# Side-chain changes in an antibody Fv against a DUF2384 protein

The target is a DUF2384 domain-containing protein from Gammaproteobacteria: MKRVEKTEHKNISLNFPKLEKCCEELLNEDEKAYLFPILVDWTGSDVNAALWLKSETISAFGGQTGLEVCRSHNSENFVHYIQHIEIGGFA

The starting Fv, with its heavy and light chains each numbered sequentially: VH: QVQLVQSGAEVKKPGASVKVSCKASGYSINDFAINWVRQAPGQGLEWMGWILPKYGIADYAQKVQGRVTMTADTSTSTAYMDLRSLRSDDTAVYYCARDIDYDSEEIKDVWGQGTTVTVSS VL: DIVMTQTPLSLSVTPGQPASISCKSSQSGVLSESPDRFYWYLQKPGQPPQLLIYEASNRASGVPDRFSGSGSGTDFTLKISRVEAEDVGIYYCMQIDFDRATFGQGTKVEIK

Co-folded model of the target and the binder:
């Protein structure tokens, strides 16, 4: 599996301005540093990743979007979900 | 040695429910997802869903969505698959399988031995 | 959901001869830069499935090198360079699309 290089904390707002604006205080800096590169890799761009978080419903969270999960104080489980997908799951 | 051991065979009537257990040993159940896969007699493999035991996060195949619940009890290192409103076409062998550990020196899958569920009137 | 189509569904092989199994998915995985999340399993008679090939082309531990996987996108192939009696069983391809797995319908391999 091809993996995006982990982003250092200091570069988040420079590299992911739409995601940073979208997530503001919903995620801590470690969560952002882990999630944002993965989401950009999946969707192709910072803009697309932010749109994905806002609009894509996730059946594992009862049809909530990623942002809705994070707003409900469940960002930890959202990160664990994304990690499960990124690591490869079943295989 | 990493191992998944499942509960014994079940015979059920249509409309009943079945709960299959999958006990993990040789590793922490908190570290990997458990998938459930079934196989009707003479048929192929059908993925049913997964659970992350540590967090209780699960998702299910569309075909069984609404009838299945996957849970885990981390204190007993056991995952469960509960299938409700049973029909005759739910007759199958049900397997649990752990996610692959890509950090291991040996890349191998881990499956339970299978649990036969028979649904007949 | 993705549909995985295996061909052939049944294969009768003389020992020592090669075999080839094709698997085609109805669509590529949704993740644009992920590696191919494509797998091959063998289910020997009376046993659970066991992994042969992970991520399209990597052999699982203990799998003989007469087994090889190839392909990308929607088209994948498993080859057995010389079939042996212990290779009898049903071969399944599987693809992971995002958080969901889908198996092919299986290819039964027999010795004739």
């Amino acid at each position: 599996m091809k993996r995006v290089e982990k982003t250092e904390h200091k570069n988040i707002s420079l590299n992911f301005p739409k995601l940073e604006k979208c997530c503001e205080e919903l995620l801590n800096e470690d969560e952002k540093a882990y999630l944002f590169p993965i989401l950009v890799d999946w969707t192709g761009s910072d803009v697309n990743a932010a749109l994905w978080l806002k609009s894509e419903t996730i059946s594992a969270f009862g049809g909530q979007t990623g942002l809705e999960v994070c707003r409900s104080h469940n960002s930890e489980n959202f990160v664990h979900y994304i990690q499960h997908i990124e690591i490869g799951g079943f295989a | 040695q990493v191992q998944l051991v499942q509960s014994g065979a079940e015979v059920k009537k249509p409309g009943a429910s079945v709960k299959v257990s999958c006990k993990a040993s040789g590793y922490s159940i908190n570290d990997f997802a458990i998938n459930w896969v079934r196989q009707a007699p003479g048929q192929g493999l059908e993925w049913m869903g997964w659970i992350l035991p540590k967090y209780g996060i699960a998702d299910y195949a569309q075909k069984v969505q609404g009838r299945v619940t996957m849970t885990a009890d981390t204190s007993t290192s056991t995952a469960y698959m509960d299938l409700r409103s049973l029909r005759s076409d739910d007759t199958a062998v049900y397997y649990c399988a752990r996610d692959i550990d890509y950090d291991s020196e040996e890349i191998k899958d881990v499956w339970g031995q299978g649990t036969t569920v028979t649904v007949s009137s | 959901d993705i549909v995985m189509t295996q061909t052939p569904l049944s294969l009768s092989v003389t020992p020592g001869q090669p075999a080839s199994i094709s698997c085609k998915s109805s669509q590529s995985g949704v993740l644009s830069e992920s590696p191919d999340r494509f797998y091959w399993y063998l289910q020997k008679p009376g046993q659970p499935p066991q992994l042969l090939i992970y991520e399209a082309s990597n052999r699982a531990s203990g799998v003989p090198d007469r087994f090889s996987g190839s392909g990308s996108g929607t088209d994948f192939t498993l080859k057995i360079s010389r079939v042996e009696a212990e290779d009898v069983g049903i071969y399944y391809c599987m693809q992971i699309d995002f958080d969901r797995a889908t198996f092919g319908q299986g290819t039964k391999v027999e010795i004739k």

All structures and binding effects described here are computed predictions, and however plausible, none has been measured.

## Round 1

Heavy Leu52 rests against target His84, and heavy Ile57 against target Phe61 and Asn77. What does heavy Leu52Tyr + Ile57Arg do?

Result: The variant ranks far worse than the starting sequence, which remains the parent, and no reliable binding arrangement emerges. A larger ring and a long, charged side chain may fit poorly where compact hydrophobic residues sat, though either could be responsible.

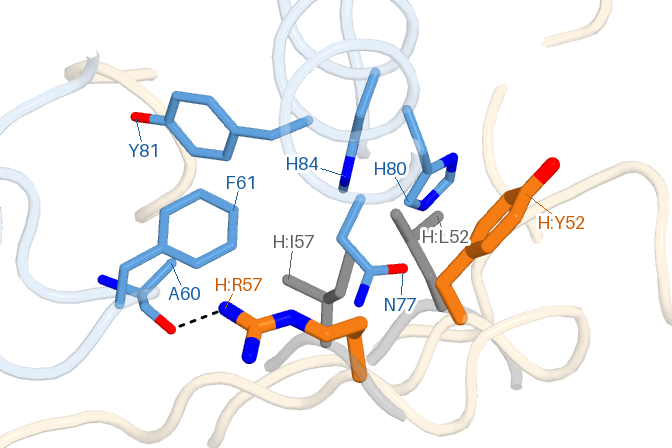
Heavy Leu52Tyr + Ile57Arg near target Phe61, Asn77 and His84, with old side chains gray, new ones orange and target residues blue. Here and below, any dashes link polar atoms that lie close in one sampled model; the text goes by what most predictions agree on, which may be fewer bonds.

## Round 2

Light Pro35 contacts target Met1 and Lys2, while light Ile96 meets target Phe90. How does light Pro35Gly + Ile96Val compare with the parent sequence?

Result: The pair is predicted to be tolerated but is not carried forward. Light Gly35 has no lasting contact, and light Val96 only grazes target Gly88. A new salt bridge between heavy Asp103 and target Arg3 may offset the lost packing.

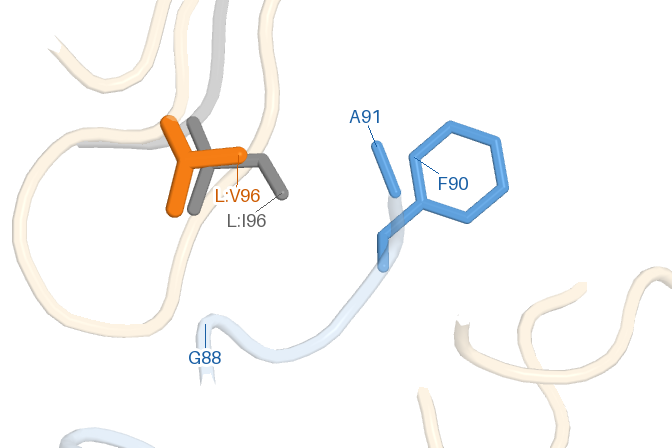
Light Ile96Val beside target Gly88, Phe90 and Ala91.

## Round 3

Heavy Tyr55 packs against and hydrogen-bonds to target His80. Light Asp99 does the same with target Tyr81 and also touches target Ile85. What follows from heavy Tyr55Leu + light Asp99Phe?

Result: There is a large predicted loss, and the complex cannot be modelled with confidence. Neither new side chain can hydrogen-bond, a plausible cause, but their effects cannot be separated.

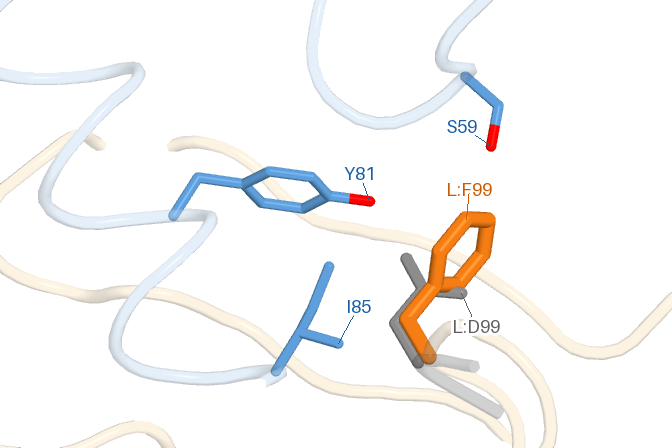
Light Asp99Phe with target Ser59, Tyr81 and Ile85.

## Round 4

Heavy Tyr102 just brushes target Ile87. Does removing its hydroxyl, through heavy Tyr102Phe, matter?

Result: The ranking is about the same, and the parent sequence stays. Heavy Phe102 lies against target Met1 and Gly89, and light Tyr39 gains a hydrogen bond to the target Gly88 backbone, while heavy Ala97 loses touch with target Phe90. The hydroxyl appears dispensable.

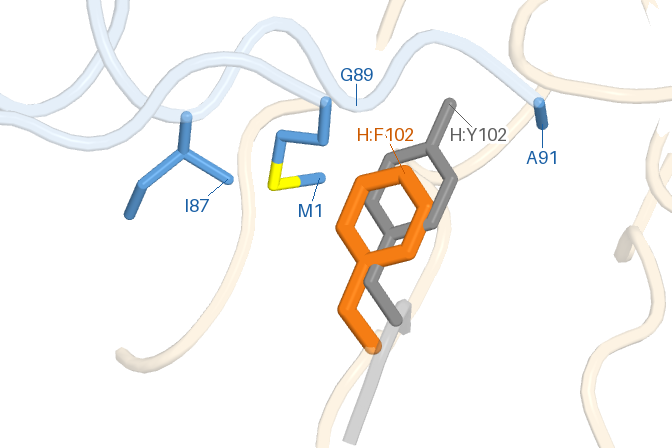
Heavy Tyr102Phe among target Met1, Ile87, Gly89 and Ala91.

## Round 5

Heavy Asn35 touches target Phe90, and heavy Trp50 lies against target Tyr81 and His84. How does heavy Asn35Leu + Trp50Gln fare?

Result: It comes out far behind in the prediction, with no trustworthy placement on the target. Glutamine probably cannot replace tryptophan's broad surface against the target's rings, although the leucine may also contribute.

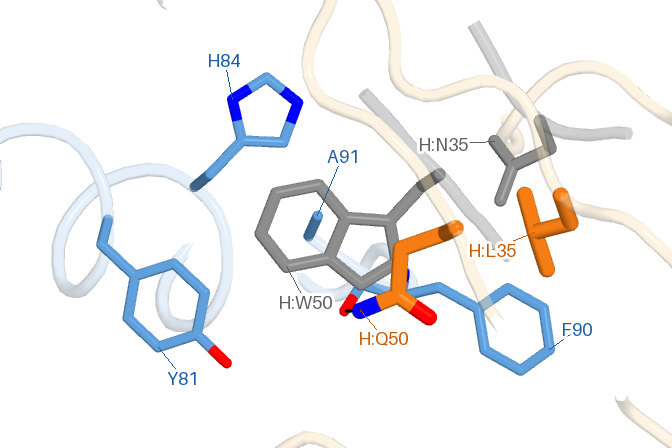
Heavy Asn35Leu + Trp50Gln near target Tyr81, His84 and Phe90.

## Round 6

Light Arg37 contacts target Met1 and hydrogen-bonds to the backbone of target Ile85. What happens when light Arg37Glu reverses its charge?

Result: This ranks worse than the parent sequence. Light Glu37 sits against target Gly88 instead. Nearby, light Ser32 gives up its bond to target Asp41, and both it and light Glu33 form backbone hydrogen bonds with target Trp42. An acid may be poorly suited to a site lined by backbone carbonyls.

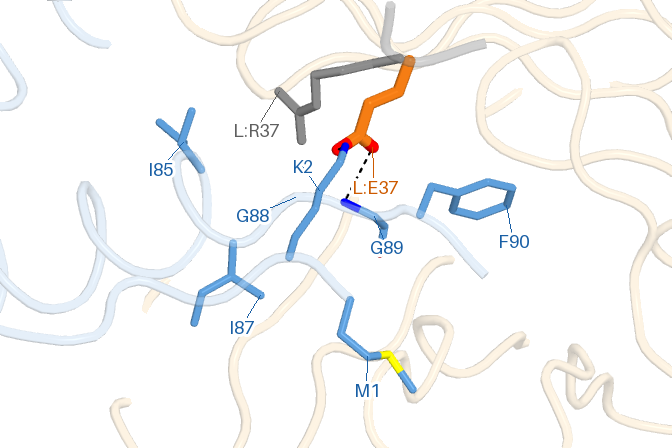
Light Arg37Glu with target Met1, Ile85 and Gly88.

## Round 7

Light Ser32 hydrogen-bonds to the backbone of target Asp41. What is the effect of light Ser32Gly?

Result: A predicted gain makes this the new parent sequence. Light Gly32 only skims target Asp41 and Trp42, while light Glu55 gains a salt bridge with target Arg3. Glycine allows backbone angles that serine disfavors, so the loop may settle more comfortably despite the lost bond.

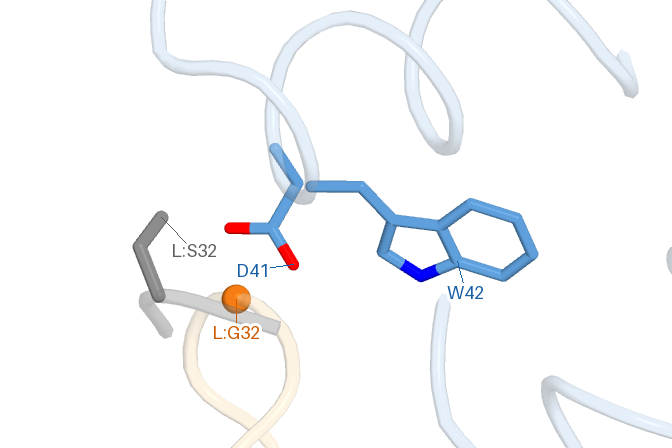
Light Ser32Gly beside target Asp41 and Trp42.

## Round 8

In the same loop, CDR-L1, light Ser34 makes faint contact with target Arg3 and Glu86. Where does light Ser34Gly rank?

Result: It ranks better and is carried forward. Light Gly34 has no persistent target contact, so contacts do not explain the gain. Added backbone freedom is one possibility.

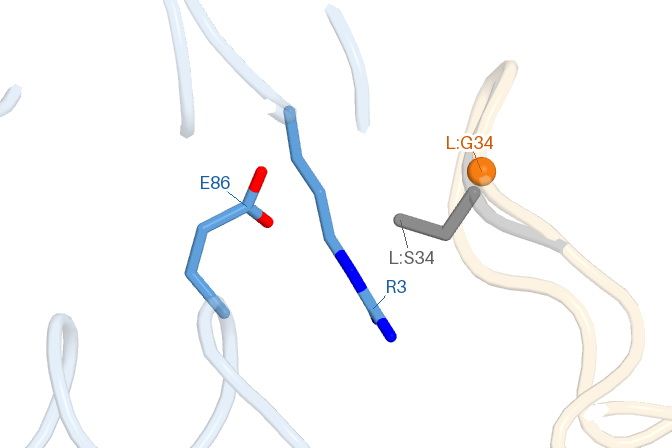
Light Ser34Gly near target Arg3 and Glu86.

## Round 9

Heavy Tyr55 packs and hydrogen-bonds at target His80, and light Gly32 skims target Asp41 and Trp42. What does heavy Tyr55Phe + light Gly32Pro do?

Result: The combination is predicted to be highly damaging. Heavy Phe55 keeps the packing without the bond, and light Pro32 grazes only target Trp42. Light Glu33 loses its backbone hydrogen bond to target Asp41, and light Tyr41 its contact with target Phe90. The missing hydroxyl, a stiffened loop or both could be responsible.

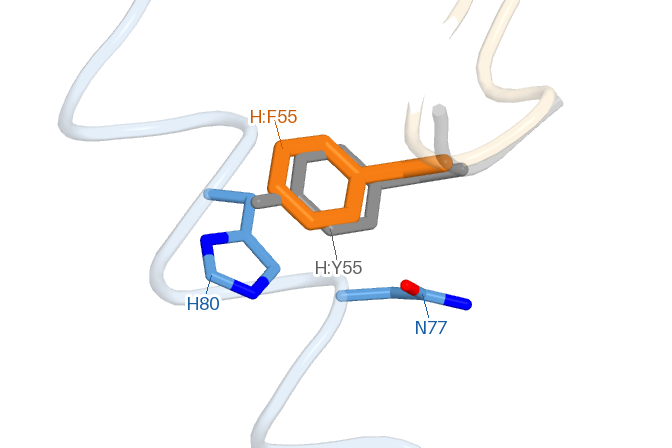
Heavy Tyr55Phe with target Asn77 and His80.

## Round 10

Heavy Ala58 scarcely reaches target Ala60. How does the much larger side chain of heavy Ala58Tyr fare?

Result: It comes out about level and is not kept. The tyrosine makes the same marginal contact, suggesting that it points away from the interface.

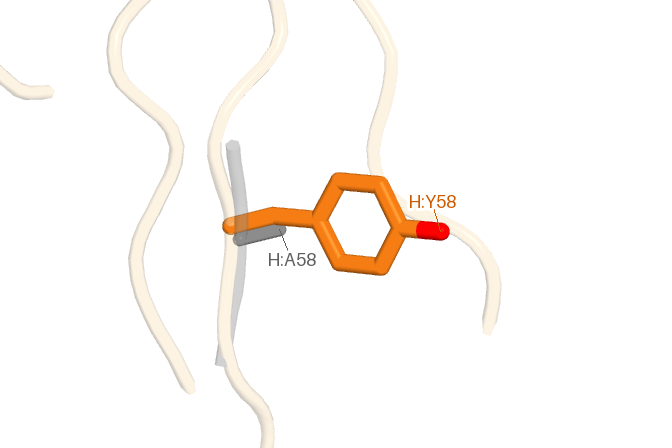
Heavy Ala58Tyr, with no target residue close enough to draw.

## Round 11

In the current parent sequence, light Pro35 only brushes target Arg3. What comes of light Pro35Trp?

Result: The predicted loss is large. The tryptophan reaches target Trp42, but heavy Ile100 and Tyr102 lose their packing against target Gly89, as does light Tyr41 against target Phe90. The bulky ring seems to win its contact by shifting the binder's hold on the target's C-terminal tail.

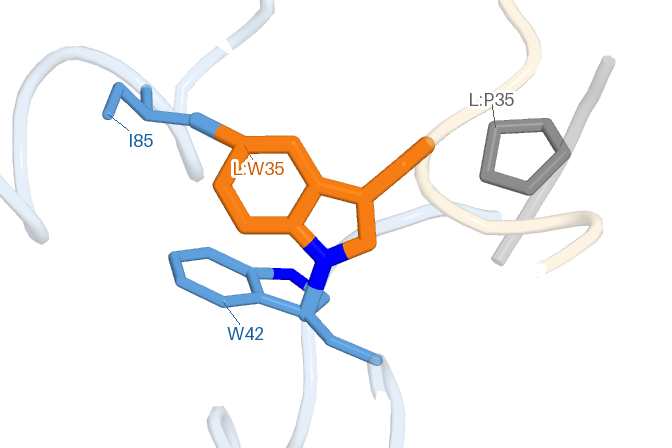
Light Pro35Trp near target Trp42 and Ile85, with the old binder laid onto the new pose.

## Round 12

Light Glu33 makes a backbone hydrogen bond to target Asp41, placing their negative charges close together. What does light Glu33Lys achieve?

Result: The ranking hardly moves, so the parent sequence keeps glutamate. Light Lys33 retains the bond and packs against target Asp41. The backbone probably matters more here than the charge.

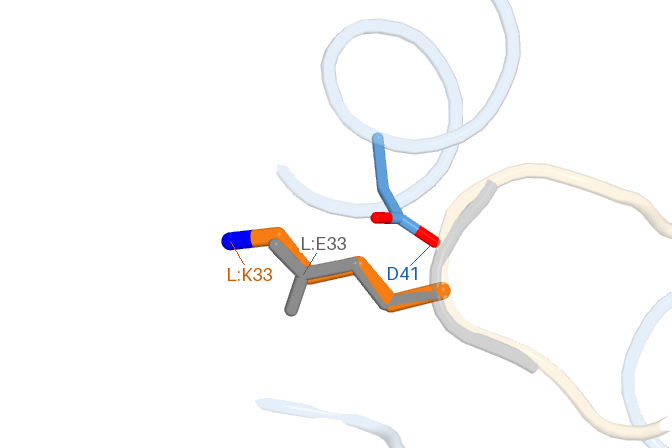
Light Glu33Lys beside target Asp41.

## Round 13

Light Arg37 still hydrogen-bonds to the backbone of target Ile85. How does light Arg37Asp compare with the parent sequence?

Result: It ranks far worse. Light Asp37 holds no stable contact, and light Glu33 loses its bond to target Asp41, although light Arg100 gains one to target Ser59. Together with round 6, this suggests that negative charge is unwelcome here, perhaps because of nearby carbonyls and target Glu86.

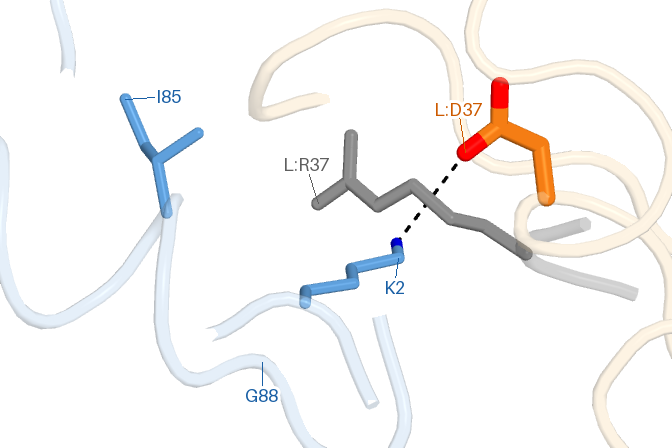
Light Arg37Asp with target Lys2, Ile85 and Gly88.

## Round 14

Heavy Ala58 remains in slight contact with target Ala60. What does the small, polar replacement heavy Ala58Ser do?

Result: The change is predicted to be tolerated and is not adopted. Serine, like tyrosine, leaves the contact marginal, so this side chain seems to contribute little.

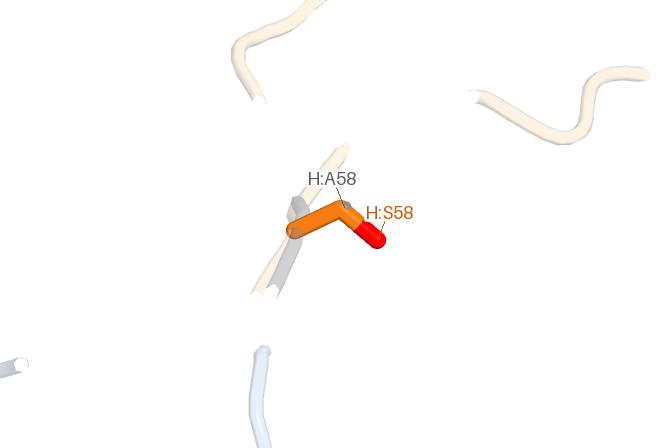
Heavy Ala58Ser, with no target residue near enough to show.

## Round 15

Heavy Leu52 rests on target His84, while light Ala101 grazes target Phe90 and Ala91. What is the outcome of heavy Leu52Gln + light Ala101Tyr?

Result: The pair falls far behind in the prediction. Heavy Gln52 loses steady contact with the target. Light Tyr101 and heavy Asp99 now pack against target Phe90, whereas light Tyr41 and Ile96 no longer do. Heavy Trp111 gains packing and a hydrogen bond at target Ala91, and heavy Tyr102 leaves target Gly89. The cost could come from crowding the pocket, from losing the leucine, or from both.

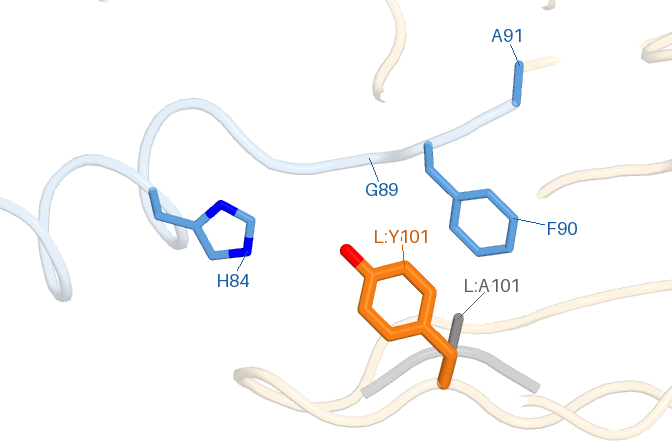
Light Ala101Tyr among target His84, Gly89, Phe90 and Ala91.

## Round 16

Light Asp97 has no consistent target contact, and light Arg100 just touches target Ser59. How does light Asp97Tyr + Arg100Lys fare?

Result: The pair is predicted to be advantageous and joins the parent sequence. Light Lys100 hydrogen-bonds to target Ser59, while light Tyr97 makes no steady contact. The new bond may help, but an indirect effect of the tyrosine cannot be excluded. Light Arg37 loses its bond to target Ile85, which suggests that the earlier acids cost more than that bond alone.

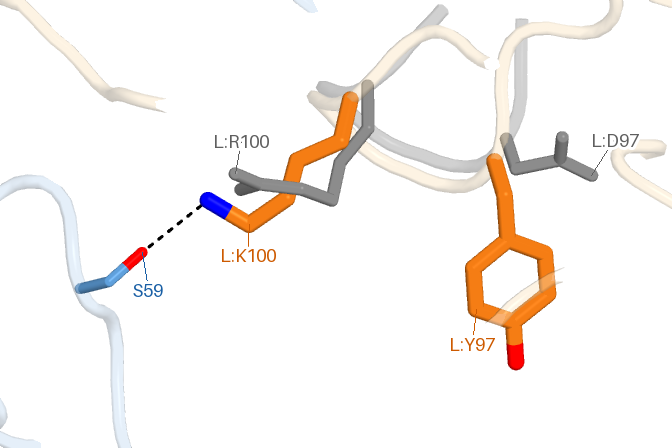
Light Asp97Tyr + Arg100Lys with target Ser59.

## What this target wants from a binder

The best design carries light Ser32Gly + Ser34Gly + Asp97Tyr + Arg100Lys. It ranks far better than the start, and its interface is predicted with confidence.

Its sequence is: VH: QVQLVQSGAEVKKPGASVKVSCKASGYSINDFAINWVRQAPGQGLEWMGWILPKYGIADYAQKVQGRVTMTADTSTSTAYMDLRSLRSDDTAVYYCARDIDYDSEEIKDVWGQGTTVTVSS VL: DIVMTQTPLSLSVTPGQPASISCKSSQSGVLGEGPDRFYWYLQKPGQPPQLLIYEASNRASGVPDRFSGSGSGTDFTLKISRVEAEDVGIYYCMQIYFDKATFGQGTKVEIK

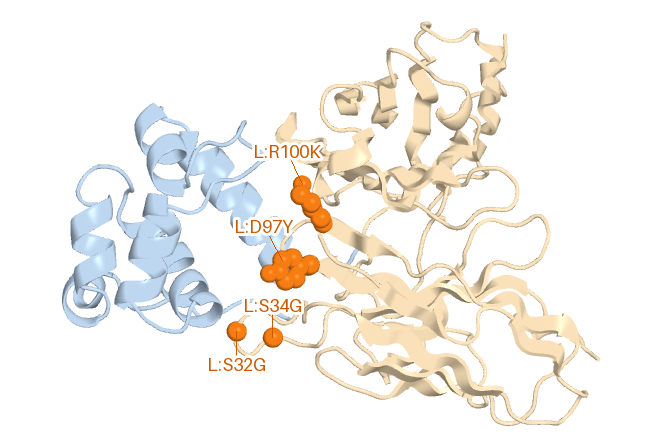
The whole final complex, with the target pale blue, the binder pale orange and the side chains that differ from the start as orange spheres.

The predictions favor a largely hydrophobic pocket between the chains for target Phe90, lined by heavy Asn35, Val37, Trp47 and Trp111 and light Met94, Ile96 and Phe103. Heavy Asp99, Ile100 and Tyr102, with light Tyr41, hold the flanking target Gly89 and Ala91.

Against the target's helices, they favor aromatic and aliphatic side chains: heavy Trp50 on target Tyr81 and His84, heavy Leu52, Tyr55 and Ile57 alongside it, and light Leu31 and Phe98 at target Trp42. Polar side chains supply hydrogen bonds, from light Asp99 to target Tyr81 and from heavy Asp59 and light Lys100 to target Ser59. Variants altering heavy 35, 50, 52, 55 or 57, or light 99, all rank far worse, though each is tested only in a pair.

Glycine is favored at light 32 and 34, while heavy 58, heavy 102 and light 33 accept the replacements tried. The predictions argue against acids at light 37 and tryptophan at light 35 and, less certainly, against proline at light 32 and tyrosine at light 101.